Student: This site on bacterial NADPH-dependent 7-cyano-7-deazaguanine reductase mixes hydrophobic side chains with lysines, arginines and a glutamate. How does a binder cover the oily parts while satisfying the charges beside them?

The target sequence is: MQTSDLTLLGHSENRLPKSPDEAKLETFPNCRPGRKFWITLDCPEFSSLCPVTGQPDTAHIVIRYVPGERCVETKSLKFYMASYRNLPAFNEEIVNRVLDDLVAAMDPVEITVSGKFGARGGIQLTCEASHPEA

The starting minibinder, 67 residues long, is: GESFLTREQQYDIFDAAWDYLDRRFPEGENPEEKHRLENLFFDRLYEADEEPEDWTAEDFIEYLEQQ

The two are predicted to dock like this:
């Protein structure tokens, strides 16, 4: 049995998130906070549930940002994105929520979150949200 | 904090399993089956995190292959 790393059977901060409310987006210091540069995070396998049908919705989510003091840690982002898999949510809600959560976690200089959601009935939804707003 | 899997182990297992699922179900093919396996993986990983077992990424992939 390990020490404070520790132990334990039971609750810890290492809990895997079952929903985005439980997920923790981790960040690390930006090595060049005065430099304007773009980071692109491509998430081609996003999924959630259609709130009307309860069936899986798939999407390609792209995050582009200029970091301020901190960058988002990509392994934590993967858990965060996977935590939507059983969340019933409209596609527009998802894009805006991902944006809001990333802004809260890392306070970027600029960020855009876009989603291209799987076509249903021959229509493909694309949604984009940005901070600061244009 | 301590669970039976370290955070780094959880990340490594998750990465390997998602890479496997993406290869098995490319470009949104069979989204209902992929979703079912994602849930089985997540349920199993949550279980492993609560139990004293020596789970590796390959153990999880073998589990998914049997489902």
């Amino acid at each position: 049995m390990q020490t404070s790393d520790l132990t334990l059977l039971g609750h810890s901060e290492n809990r895997l998130p079952k929903s985005p409310d439980e997920a923790k987006l981790e960040t690390f210091p930006n090595c060049r906070p005065g430099r304007k540069f773009w980071i692109t995070l491509d998430c081609p396998e996003f999924s959630s549930l259609c709130p009307v049908t309860g069936q899986p919705d798939t999407a390609h989510i792209v995050i582009r940002y200029v970091p301020g003091e901190r960058c988002v840690e990509t392994k934590s982002l993967k858990f965060y994105m996977a935590s939507y898999r059983n969340l019933p949510a409209f596609n527009e809600e998802i894009v805006n929520r991902v944006l809001d959560d990333l802004v809260a976690a890392m306070d970027p200089v600029e960020i855009t979150v876009s989603g291209k959601f799987g076509a249903r009935g021959g229509i493909q939804l694309t949604c984009e949200a940005s901070h600061p707003e244009a | 904090g301590e669970s039976f899997l370290t955070r780094e182990q959880q990340y490594d297992i998750f990465d390997a399993a998602w890479d496997y699922l993406d290869r098995r179900f490319p470009e949104g093919e069979n989204p209902e089956e992929k979703h079912r396996l994602e849930n089985l993986f997540f349920d199993r990983l949550y279980e492993a995190d609560e139990e004293p077992e020596d789970w590796t990424a390959e153990d999880f992939i073998e589990y998914l292959e049997q489902q």

Tutor: We can follow one mutation at a time, comparing each mutant with the current lead, the best design so far. Every structure and binding effect here is a computational prediction, not a measurement. The starting design has no reliable placement on the target.

Student: So binder K34, in helix 2, has no contacts to go on. Is the K34T mutant predicted to bind more strongly?

Tutor: No, it is predicted to bind more weakly, and it still has no clear placement. Contacts cannot explain this, though a beta-branched threonine may suit the helix less well than lysine.

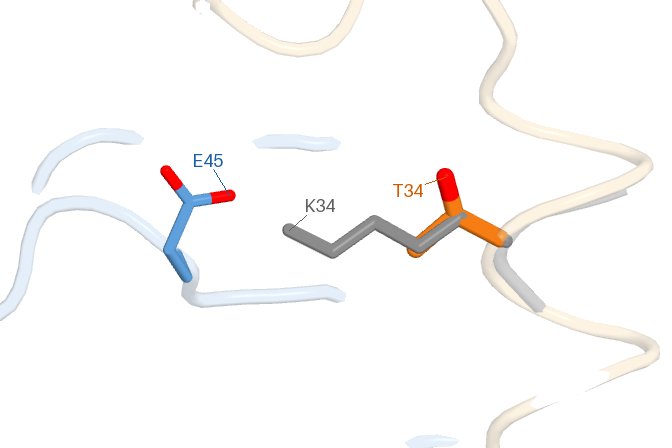
Binder mutation K34T near target E45, with the old side chain gray, the new one orange and target residues blue. In every panel, a dashed line is a polar contact in that particular model; the discussion ignores those that don't recur across predictions.

Student: Binder F42, also in helix 2, has no established partner either. Is F42M positive, negative or null for predicted affinity?

Tutor: Null, most likely. Exchanging the aromatic ring for a flexible hydrophobic chain leaves the docking uncertain, and F42 stays.

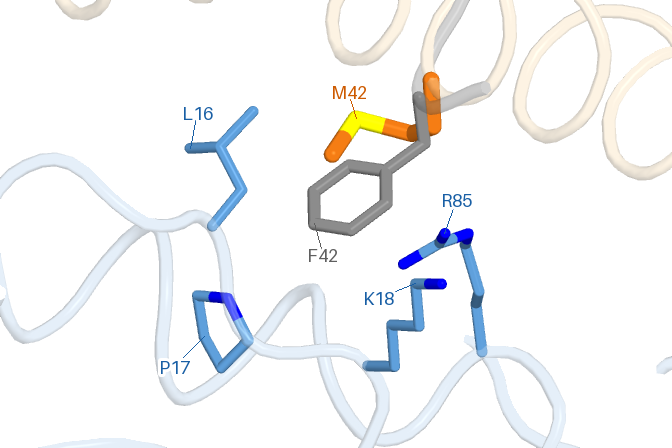
Binder mutation F42M with target L16, P17, K18 and R85.

Student: In helix 1, binder Q10 likewise has no dependable contacts. Would Q10L make the binder better?

Tutor: Probably not; the prediction looks unchanged. A hydrophobic side chain in place of the amide does not settle where the binder sits.

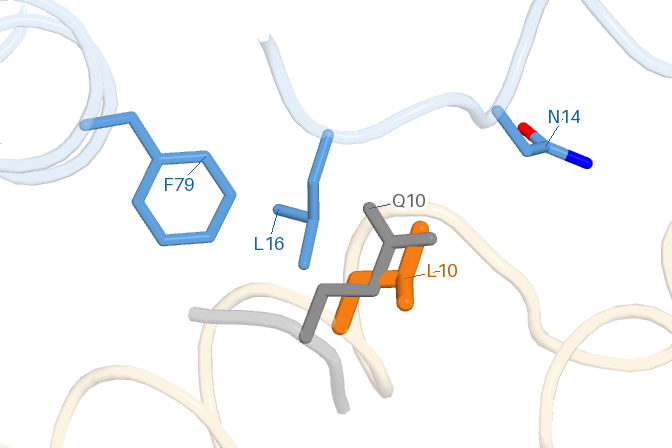
Binder mutation Q10L with target N14, L16 and F79.

Student: The partners of binder E38, in helix 2, are also undefined. True or false: with E38Y, the binder no longer binds as well as the current lead.

Tutor: False; it is expected to bind about as well. With tyrosine replacing the acid, there is still no trustworthy interface to interpret.

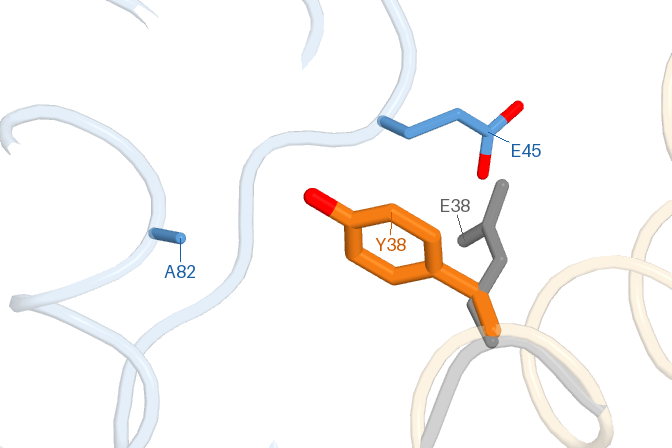
Binder mutation E38Y with target E45 and A82, the old binder laid onto the new pose.

Student: Binder Y11, in helix 1, has no assignable contacts. Is Y11F, which removes its hydroxyl, predicted to bind more strongly?

Tutor: No, it appears comparable. This mutant does take a definite position, with F11 against target K75, S76 and F79, but that brings no clear advantage. The starting design remains the current lead.

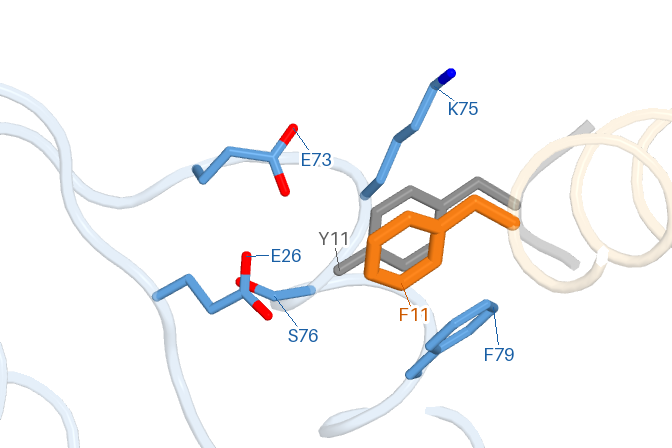
Binder mutation Y11F with target E26, E73, K75, S76 and F79.

Student: Then binder R7, in helix 1, still has no defined neighbors on the target. How would you rate R7Y for predicted affinity?

Tutor: Positive, most likely, and it becomes the current lead. Y7 rests against target L9 and F79. An aromatic ring plausibly suits those hydrophobic side chains better than arginine, especially on a surface already rich in positive charge.

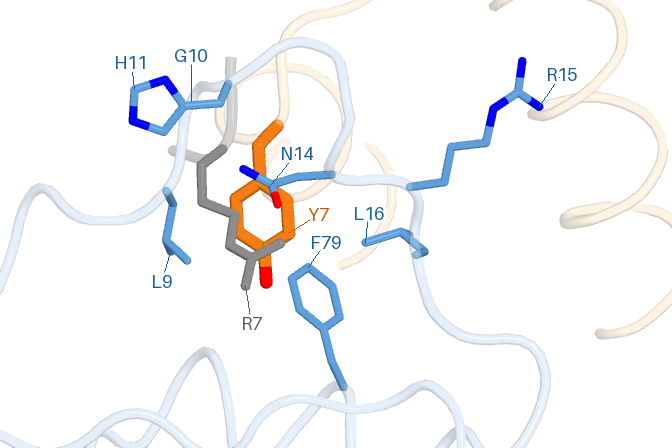
Binder mutation R7Y with target L9, N14, L16 and F79 among the surrounding residues.

Student: In that lead, binder Y11 lies against target K75 and F79. Would Y11S make the binder better?

Tutor: Probably, yes; the prediction improves, and Y11S is carried forward. Serine keeps both contacts and hydrogen-bonds to target K78 through its side chain and backbone, although binder F14 loses touch with target L16. A small polar residue may let the helix approach the lysine in a way that neither tyrosine nor phenylalanine allows.

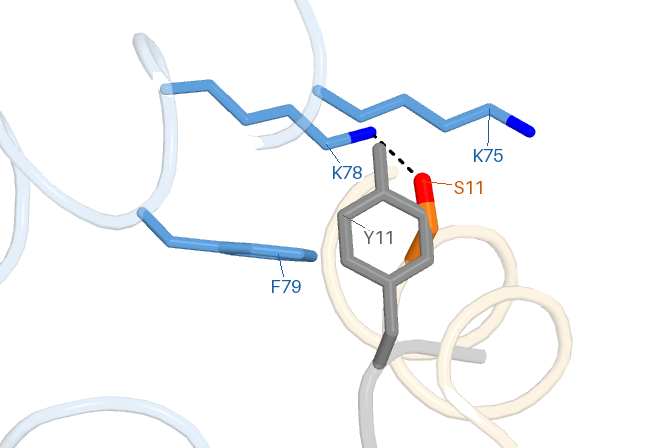
Binder mutation Y11S with target K75, K78 and F79.

Student: Further along helix 1, binder D22 touches target E45, acid beside acid. True or false: with D22A, the binder no longer binds as well as the current lead.

Tutor: False; it is predicted to bind better now, so D22A joins the lead. Alanine only grazes target E45, which suggests that the gain comes from removing repulsion between the negative charges.

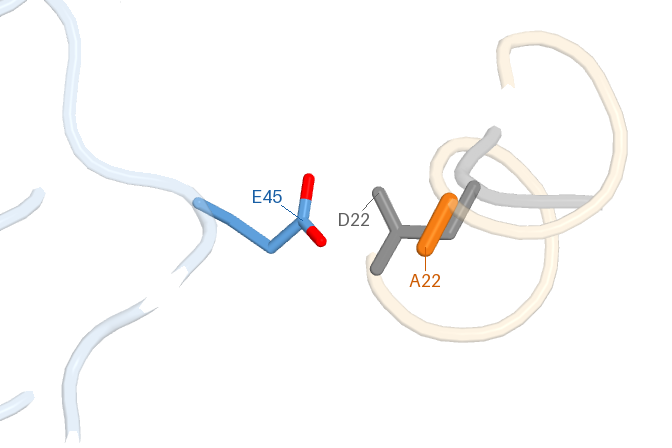
Binder mutation D22A with target E45.

Student: Binder E27 sits in a loop without any persistent target contact. Is the E27L mutant predicted to bind more strongly?

Tutor: No, the modelled binding is weaker, and E27 stays. Leucine finds no lasting partner either. Elsewhere, binder Y7 gains a hydrogen bond to the backbone of target S76, binder D49 forms a salt bridge with target R15, and binder Y46 shifts from target R15 to L16. Binder S11 loses contact with target F79. These mixed changes offer no clear explanation.

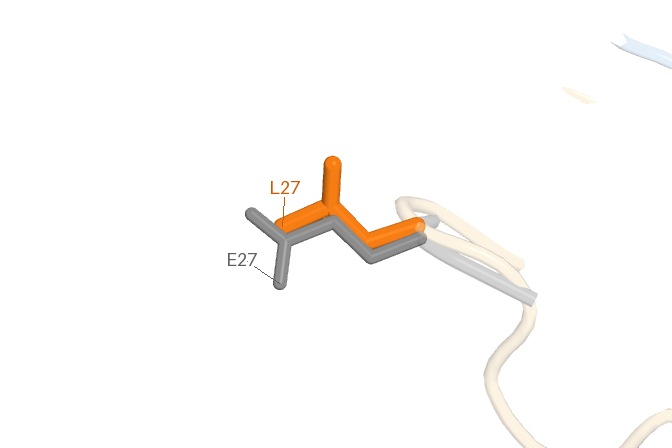
Binder mutation E27L, with no target residue close enough to be drawn.

Student: Binder L45, in helix 2, leans on target L16. Is L45M positive, negative or null for predicted affinity?

Tutor: Null, most likely, so L45 stays. Methionine touches the same leucine and presumably does the same hydrophobic job. Other contacts shift, including new hydrogen bonds from binder Y7 to target E73 and the S76 backbone, without a net benefit.

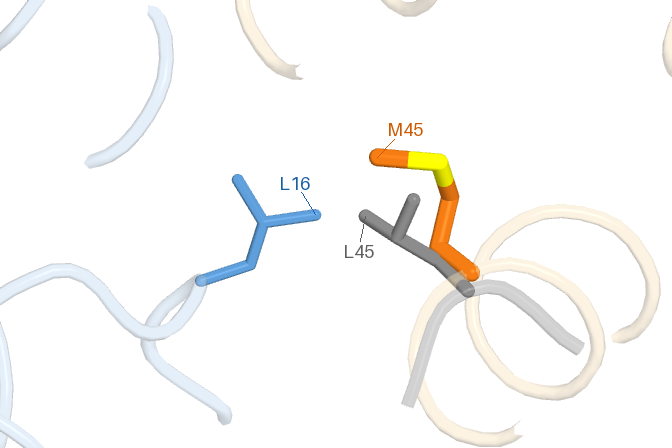
Binder mutation L45M with target L16.

Student: Binder S11 now touches target K75 and F79 and hydrogen-bonds to K78. Would the reversal, S11Y, make the binder better?

Tutor: Probably not; the prediction looks far worse, and the binder no longer has a reliable placement. Tyrosine may crowd the spot where serine meets target K78. An earlier lead did dock with Y11, however, so crowding does not fully explain the size of the drop.

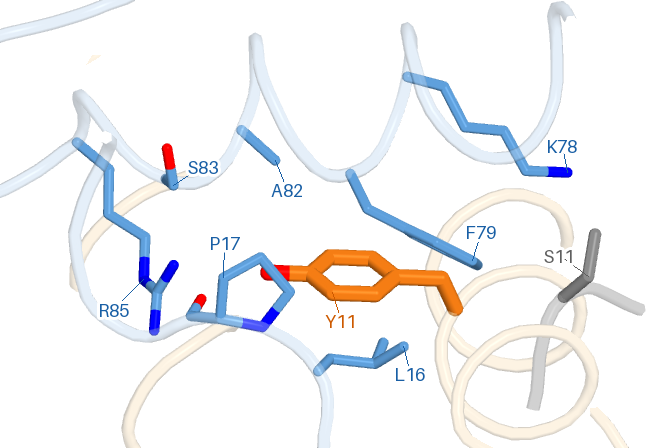
Binder mutation S11Y laid onto the earlier design's pose, with target residues including K78, F79 and A82.

Student: One helical turn on, binder F14 nestles against target K78, F79 and A82. True or false: with F14R, the binder no longer binds as well as the current lead.

Tutor: True, it is predicted to bind far less well, and its docking becomes uncertain. Arginine probably costs twice, removing a ring from a hydrophobic patch and bringing positive charge near target K78.

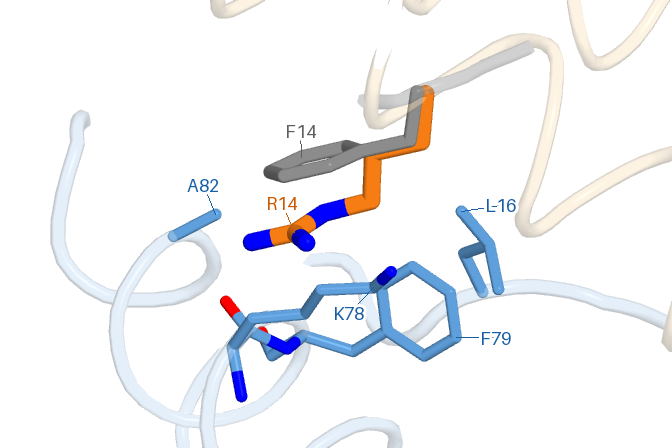
Binder mutation F14R laid onto the earlier design's pose, with target L16, K78, F79 and A82.

Student: Binder A57, in helix 3, makes no lasting contact with the target. Is the A57P mutant predicted to bind more strongly?

Tutor: Yes, the computed binding is stronger, and this becomes the current lead. Proline has no regular target partner either, but binder E38 gains a hydrogen bond to target S47. Proline restricts the backbone and might steady the binder's fold, though that is only an inference.

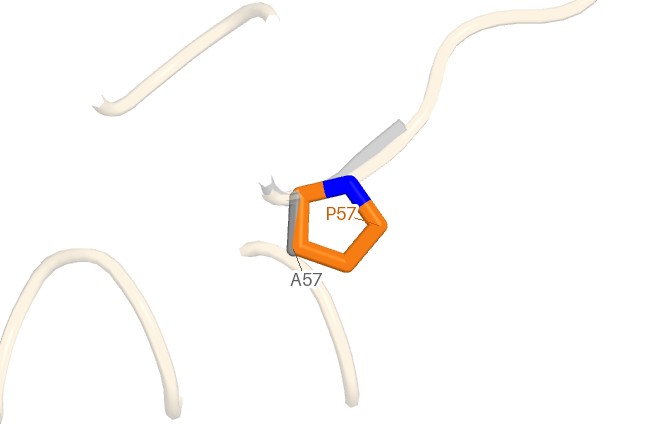
Binder mutation A57P, with no target residue near enough to be shown.

Student: Take that E38, in binder helix 2, with its bond to target S47. How would you rate E38D for predicted affinity?

Tutor: Negative, most likely, so E38 stays. Aspartate loses that bond and merely brushes target R85. Despite some new contacts along helix 1, binder H35 loses its hold on target L49 and the R85 backbone. The charge is the same, so the likely problem is reach: aspartate is one methylene shorter.

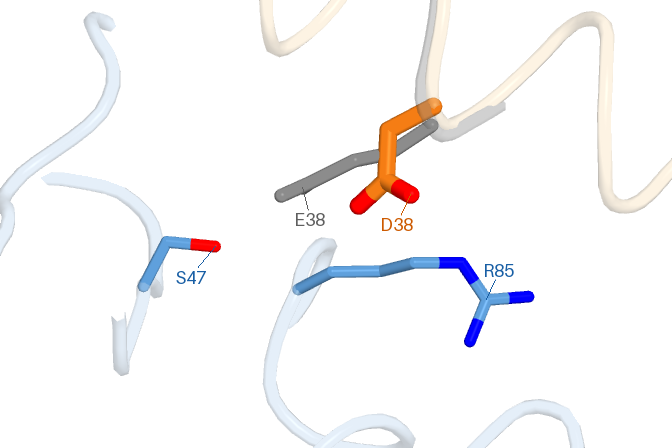
Binder mutation E38D with target S47 and R85.

Student: Binder Y46, in helix 2, hydrogen-bonds to the backbone of target L16 and lies against K18. Would Y46E make the binder better?

Tutor: Probably not; the prediction looks unchanged, and Y46 stays. Glutamate forms a salt bridge with target K18, but the tyrosine's backbone bond goes, as does the bridge between binder E50 and target R15. Other hydrogen bonds come and go, and the exchanges seem to cancel.

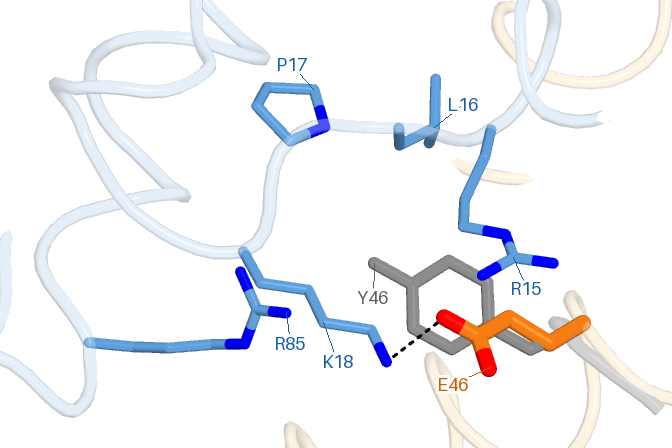
Binder mutation Y46E with target R15, L16, P17, K18 and R85.

Student: Binder H35, in helix 2, touches target L49 and P56 and hydrogen-bonds to N86 and the R85 backbone. True or false: with H35Y, the binder no longer binds as well as the current lead.

Tutor: True, it is expected to bind far less well. Tyrosine contacts all of those residues and keeps the N86 bond, but loses the backbone bond. Binder E38 also lets go of target S47, and binder N39 switches from target N86 to R85. Y46E loses the same backbone bond without a clear penalty, so the likelier cause is the larger ring disturbing the whole polar network.

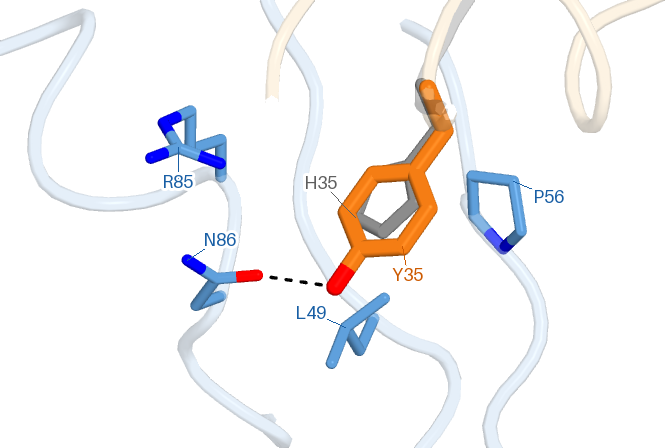
Binder mutation H35Y with target L49, P56, R85 and N86.

Student: Binder Q10, in helix 1, now hydrogen-bonds to the backbone of target N14 and touches L16. Is the Q10Y mutant predicted to bind more strongly?

Tutor: No, it is predicted to bind more weakly. Tyrosine lies along target N14, R15 and L16 without that hydrogen bond, and among other shifts binder E38 again loses target S47. Broader packing apparently fails to repay the lost polar contacts.

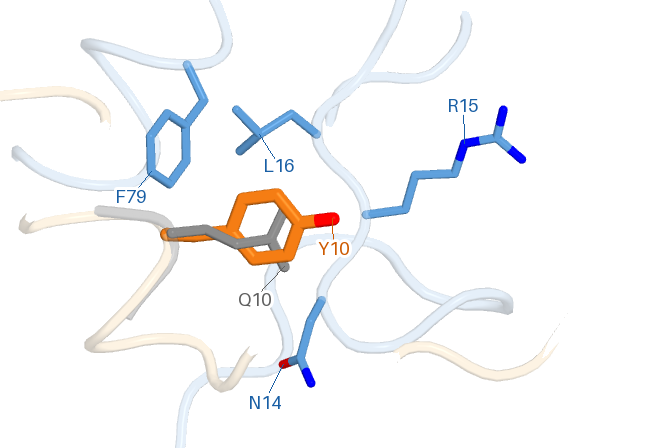
Binder mutation Q10Y with target N14, R15, L16 and F79.

Student: Which design comes out best overall?

Tutor: The one carrying R7Y, Y11S, D22A and A57P. It is predicted to be far better than the start, with a confidently modelled interface.

Its sequence is: GESFLTYEQQSDIFDAAWDYLARRFPEGENPEEKHRLENLFFDRLYEADEEPEDWTPEDFIEYLEQQ

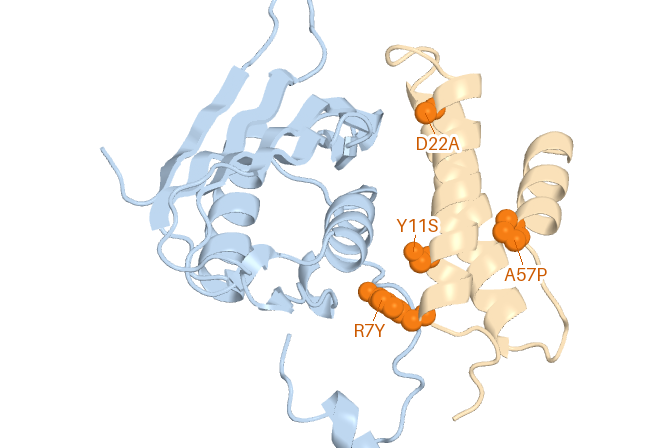
The whole final complex, with the target pale blue, the binder pale orange and the side chains changed by R7Y, Y11S, D22A and A57P as orange spheres.

Student: What does this target want from a binder, then?

Tutor: On binder helix 1, the predictions favor aromatic rings at 7 and 14 around target F79, with a small hydrogen-bonding serine at 11 facing target K78. Binder Q10 supplies an amide for the target N14 backbone. Binder E8 and D15 form salt bridges with target K75 and K78, though no mutant tests them. Beside target E45, neutral alanine is favored at binder position 22.

On helix 2, they favor a compact, polar histidine at 35 and a glutamate at 38, long enough to reach target S47. Binder F42 and L45 cover target L16, with methionine tolerated at 45, and position 46 accepts tyrosine or glutamate next to target K18. Away from the interface, they favor proline at 57 and glutamate over leucine at 27.

They disfavor tyrosine at binder positions 10, 11 and 35, arginine at 14, an acid at 22, a shorter acid at 38, and threonine in place of K34, which pairs with target E45 in the final model.